Side-chain changes in a minibinder against a bacterial cytidyltransferase-like domain-containing protein

Target sequence: MNHKEKIKSLDEILQIAAEAKKEGKKIVTTNGSFDLFHAGHIDLLKKAKERGDLLIVGVNSDKSVKEYKKKPGRPIIPDKYRAELLAAIMYVDYVFLFDDLIPNSWLEKIRPDVHANSAEYGTKCVETEVLDQYGGELFLVPKEDIPLSTSLIEEKIKAEK

Starting binder sequence: SEEVKEKAEKAVEEARRAAEENKNDLEKLKERVREIARKYFGVEASLYEGDLGDYDVLFVAIRIPGGYKLILVFEFDEEGKPVALRYSILIPV

In silico complex, binder last:
Amino acid sequence: MNHKEKIKSLDEILQIAAEAKKEGKKIVTTNGSFDLFHAGHIDLLKKAKERGDLLIVGVNSDKSVKEYKKKPGRPIIPDKYRAELLAAIMYVDYVFLFDDLIPNSWLEKIRPDVHANSAEYGTKCVETEVLDQYGGELFLVPKEDIPLSTSLIEEKIKAEK
Amino acid sequence: SEEVKEKAEKAVEEARRAAEENKNDLEKLKERVREIARKYFGVEASLYEGDLGDYDVLFVAIRIPGGYKLILVFEFDEEGKPVALRYSILIPV
């Protein structure tokens, strides 16, 4: 009965998505590591949710981050807790973890009406390869002037030394 | 099918060698990847440049007749030169 009930397996997500589509609901997806959570993430999630009826968030597992992104010291927060934090966000309807480097495998299966990326990635991202096949929309989320990022937070921590 | 999976395995191995053979020449790697897609599957590869945090990459999508897609990801160095085939996956579609 709490936010942890929003955390689902991909198989469960597929059933939820299929039922939502039968009800005529719009499905929005987004994805990321969501490691050091900050207000910029909230802004992204809010704007993504506004594009549909359900927001489903794919979160890179610890395995995904460690094996594919090759960033030392990452992830800072274990995937279980990153997923729990996201599940507590009012805009997020469902959360799932994925091991793959990119979202394309589960995008092929979920086939959301809208997939949201930060506008800084542009229109030439690999997700468009999937979206174009079934007519899904890429939503480039306008970035607010919120001076926060995982890198900026790390810089501030290092500067205090 | 098993035939698609076998061809995909051969294409991935050839793509790995292409990265090793063309470490200093991104355009040659792109040309080889397109040749691999045509050789094994008779299709044109879709190529996308991007990054994964600290690393520049080339993403390759090959839509294979028969309901499969092969994704290849090549890692680059800071000078934009290919280093290795980092990741591959065959996706039913």

The 93-residue binder lays four strands against helices and loops of the target. The site has a hydrophobic patch (target L101, I102 and V126), acidic residues (target E108 and E129) and a basic loop (target K69, K70 and K71). All structures and binding outcomes here are computed, not measured. Residues belong to the binder unless marked as the target's.

1. Q: What does Y55N do to the starting design? A: Predicted affinity falls sharply. Y55, on strand 2, rests against target K70, and with asparagine there the binder has no reliable placement. The ring probably offers the lysine's hydrocarbon stem a surface that a small amide cannot.

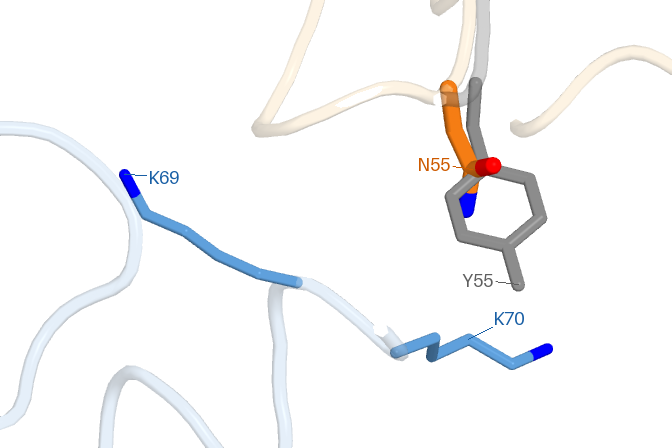
Y55N is overlaid on the earlier pose, with the old side chain in gray, the new one in orange and target K69 and K70 in blue. The close-ups each come from a single predicted structure, whose polar contacts are dashed; the text goes by what most predictions agree on, which may be fewer bonds.

2. Q: How does Y87F, on strand 4, fare? A: It brings a large fall in predicted affinity. Y87 lies against target Y68 and L101, while the mutant's position is uncertain. Only the hydroxyl is removed, which suggests a polar role for it, though the starting contacts do not show one.

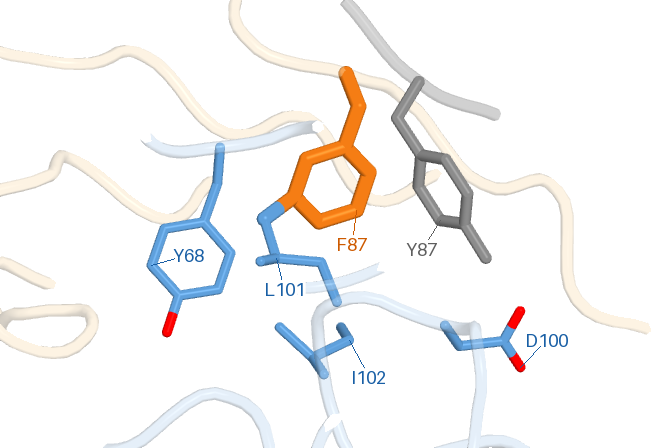
Y87F is shown with target Y68, D100, L101 and I102.

3. Q: What if Y55N is paired with R63L? A: Predicted affinity falls steeply, and no clear binding mode emerges. R63, on strand 2, forms salt bridges with target E108 and E129 and touches target Q133. Leucine cannot pair with those charges, but Y55N is already very damaging alone, so the cost of R63L is unknown.

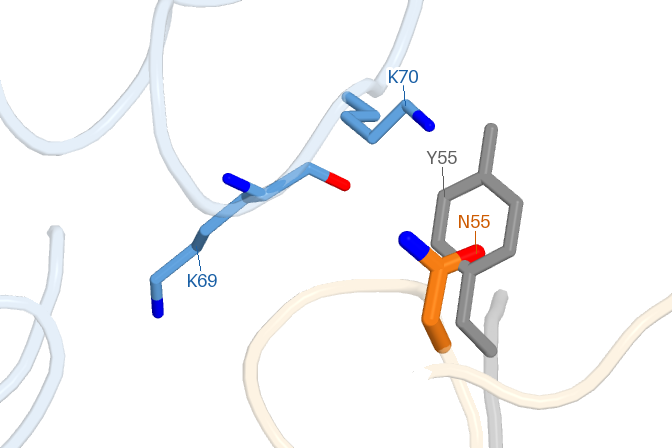
Y55N is overlaid on the earlier pose near target K69 and K70.

4. Q: What follows from F59I, on strand 2? A: Predicted affinity falls far below the start's. F59 covers target V126, and the isoleucine candidate cannot be placed with confidence. Both side chains are hydrophobic, so the ring's reach or flat shape probably matters.

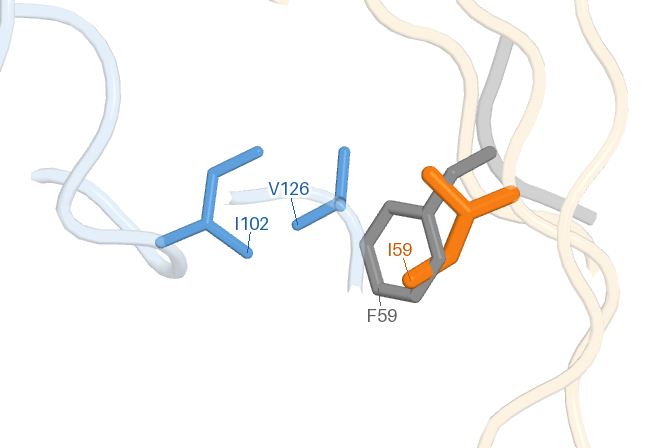
F59I appears beside target I102 and V126.

5. Q: How do Y48V and R63D perform together? A: The fall in predicted affinity is large, and the pose is unresolved. Y48, on strand 1, leans on target E129, one of R63's salt-bridge partners. Valine offers less surface, and aspartate would put negative charge near two target glutamates. This candidate alone cannot separate the effects.

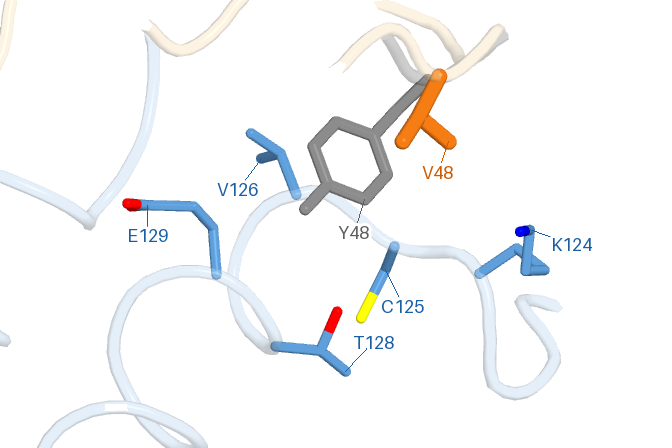
Y48V is overlaid on the earlier pose near target K124, V126 and E129.

6. Q: What is the effect of K69N with R86Y? A: Predicted affinity falls heavily, leaving no dependable pose. The binder's K69, on strand 3, forms salt bridges with target E108 and E129. R86, on strand 4, hydrogen-bonds to the backbone of target E67 and touches target K70 despite their like charges. Any relief of that repulsion seems outweighed by lost polar contacts, though neither mutation is isolated.

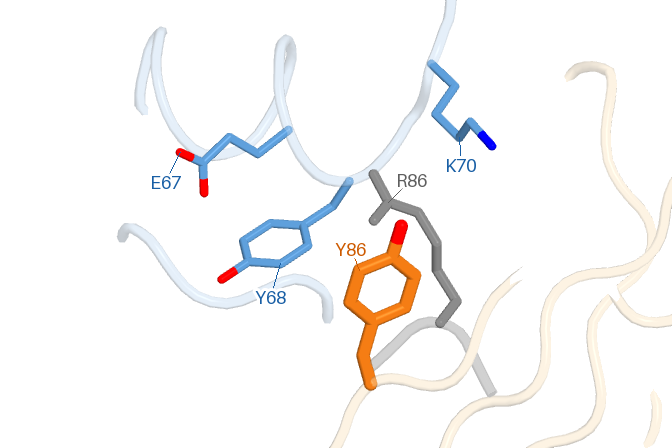
R86Y is overlaid on the earlier pose near target E67, Y68 and K70.

7. Q: What about D54E with Y87V? A: Predicted affinity falls a long way, and the docking is uncertain. D54, in a loop, forms a salt bridge with target K71. Glutamate keeps that charge, whereas valine removes the ring that meets target Y68 and L101. Given candidate 2, Y87V is the likelier cause, but D54E may contribute.

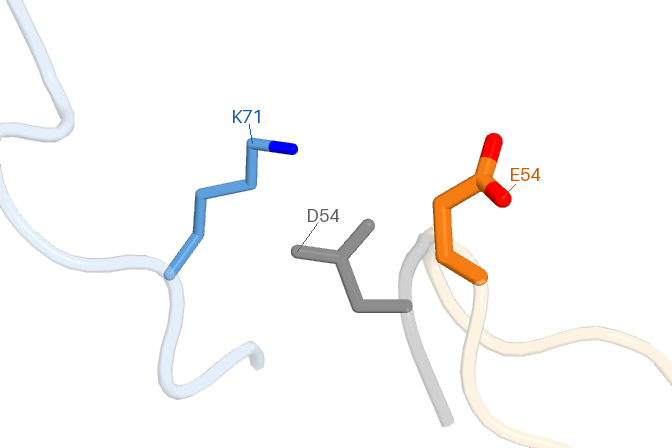
D54E is overlaid on the earlier pose near target K71.

8. Q: What happens with E75Y and Y87G? A: Again predicted affinity falls sharply, with no convincing complex. Tyrosine lacks the charge by which E75, on strand 3, pairs with target K70. Glycine removes Y87's whole side chain and may also loosen the strand. Either could be responsible.

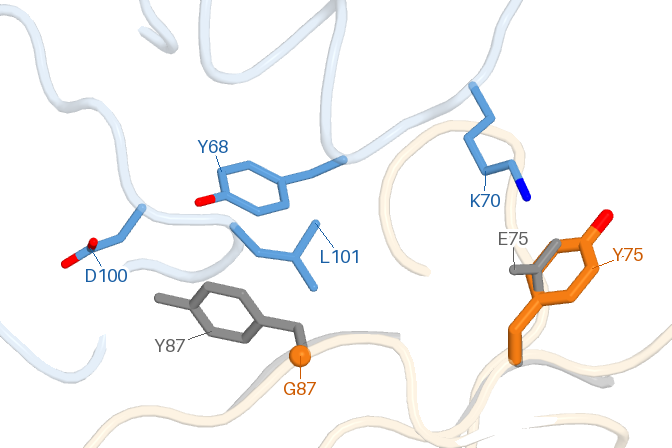
E75Y and Y87G are overlaid on the earlier pose near target Y68, K70 and L101.

9. Q: How does L52Y with I91S compare? A: Predicted affinity falls, though less severely. L52, on strand 1, touches target L101, and I91, on strand 4, touches target S105. Tyrosine may crowd the first spot and serine underfill the second, but the new pose is too uncertain to tell.

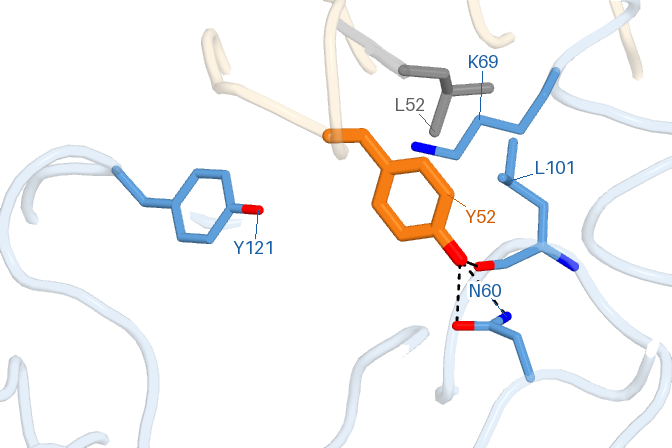
L52Y is shown with target N60, K69, L101 and Y121.

10. Q: What does Y48V do alone? A: Predicted affinity falls, and the binder's placement is unsettled. Valine is probably too short to replace the ring against target E129. The loss is smaller than in candidate 5, implying that R63D adds harm there, plausibly through charge repulsion.

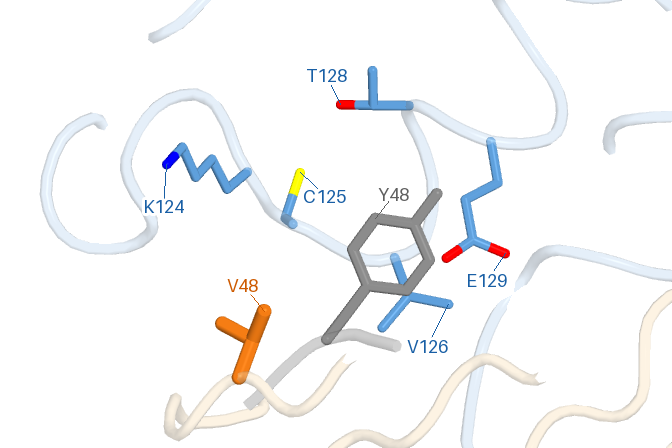
Y48V appears beside target K124, V126 and E129.

11. Q: How does Y55Q fare? A: A steep fall in predicted affinity results, without a trustworthy pose. Glutamine is longer than asparagine, yet neither substitutes for tyrosine beside target K70. This supports a role for the aromatic side chain. The start remains the best design so far.

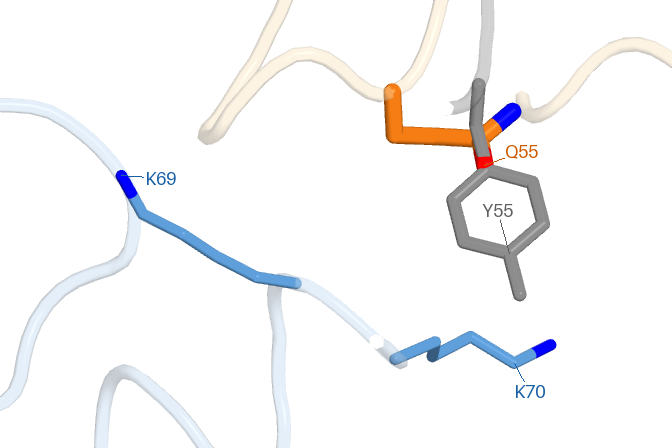
Y55Q is overlaid on the earlier pose near target K69 and K70.

12. Q: What do S46K and I71M do together? A: Predicted affinity rises, and both mutations are carried forward. On strand 3, I71 only grazes target I102, whereas M71 settles against it, probably because methionine is longer and more flexible. Position 46, on strand 1, makes no lasting target contact before or after. The contacts point to I71M, but a contribution from S46K cannot be excluded.

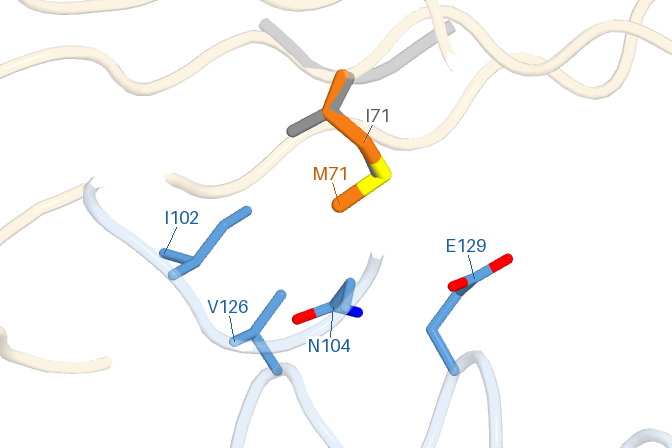
I71M is shown with target I102, N104, V126 and E129.

13. Q: What happens when this design receives A61K? A: Predicted affinity falls greatly, and no firm pose is found. A61, on strand 2, sits against target E129. Lysine has the complementary charge, but probably lacks room in a space that suits a methyl group.

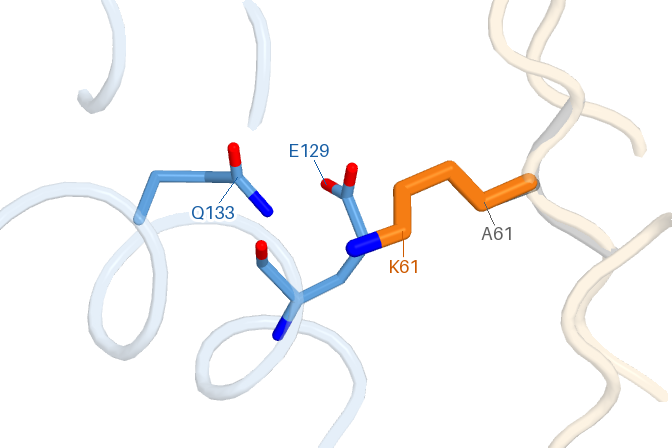
A61K is overlaid on the earlier pose near target E129 and Q133.

14. Q: What is the result of Y48N with F59I? A: Predicted affinity falls far below that of the best design so far, and the binding geometry is unclear. Two rings disappear: Y48 against target E129, and F59, which now touches both target I102 and V126. F59I alone is very costly in the starting design, so Y48N's share is unknown.

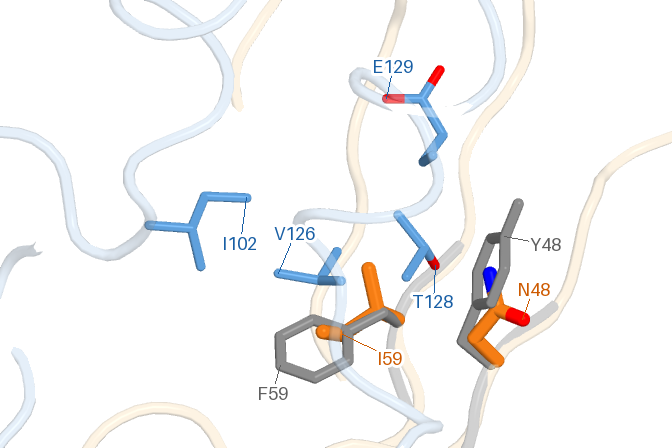
F59I and Y48N are overlaid on the earlier pose near target I102, V126 and E129.

15. Q: What does Y48W do? A: Predicted affinity rises, making this the best design so far. Where tyrosine contacts only target E129, tryptophan spans target K124, V126 and E129 and hydrogen-bonds to the backbone of target K124. Its broader ring and NH donor plausibly explain the gain. Nearby, M71 picks up target N104 and Y87 picks up target I102, while F59 loses its contact with target I102.

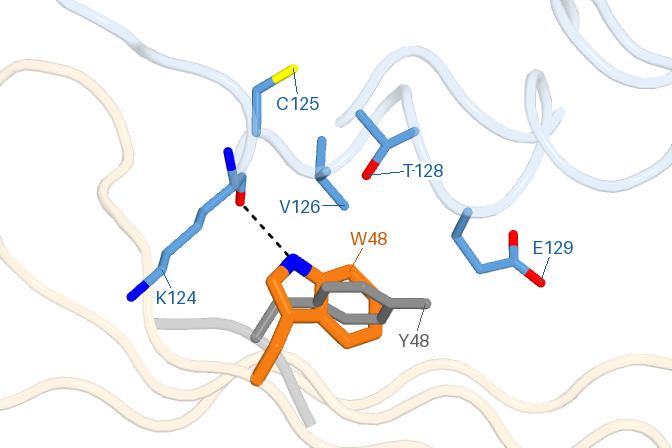
Y48W appears beside target K124, V126 and E129.

16. Q: How do D51P and V93L fare on top of that? A: Predicted affinity rises, and both are kept. D51, on strand 1, hardly reaches target Y121, while proline nestles against target Y121 and C125. Its compact nonpolar ring may suit them better than a carboxylate does. At the binder's tip, L93 contacts target E108 as valine does. The new contacts suggest D51P matters more, but neither mutation is tested alone.

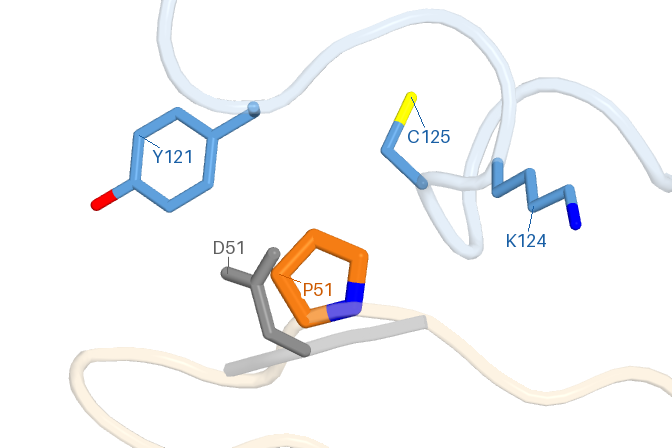
D51P is shown with target Y121, K124 and C125.

Candidate 16 is the best overall. It carries S46K, Y48W, D51P, I71M and V93L, with a confidently modelled interface and predicted affinity far above the start's.

Final binder sequence: SEEVKEKAEKAVEEARRAAEENKNDLEKLKERVREIARKYFGVEAKLWEGPLGDYDVLFVAIRIPGGYKLMLVFEFDEEGKPVALRYSILIPL

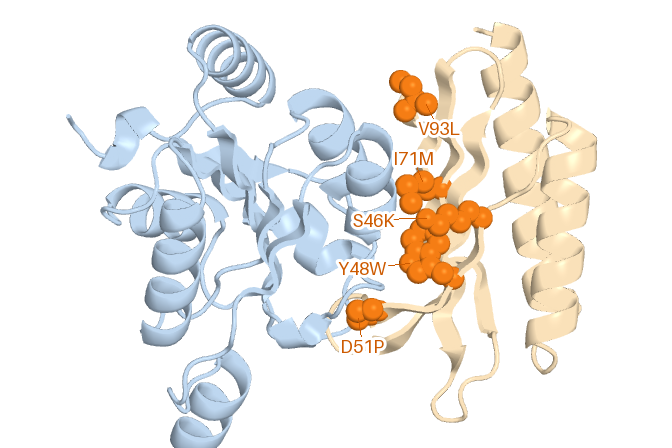
The final complex shows the target in pale blue and the binder in pale orange, with side chains that differ from the start as orange spheres.

Against this target, the predictions favor broad, well-fitted coverage of the hydrophobic patch and its rim. That means tryptophan at 48 over target K124, V126 and E129, phenylalanine at 59 on target V126, and tyrosine at 87 on target L101 and I102. In the final model Y87 also hydrogen-bonds to the backbone of target L101, a possible reason why phenylalanine does poorly there. Methionine at 71 and proline at 51 extend the packing, although each is assessed only alongside another mutation.

Around this patch, the favored design matches charges: binder K69 faces target E108 and E129, and E75 faces target K70. The evidence for keeping these two, along with L52, R63, R86 and I91, comes from paired mutations. The predictions also favor keeping Y55, although it makes no steady contact in the final model. They disfavor trading interface aromatics for smaller side chains, putting a long lysine in place of alanine at 61, and placing an acid at 63 near the target's glutamates.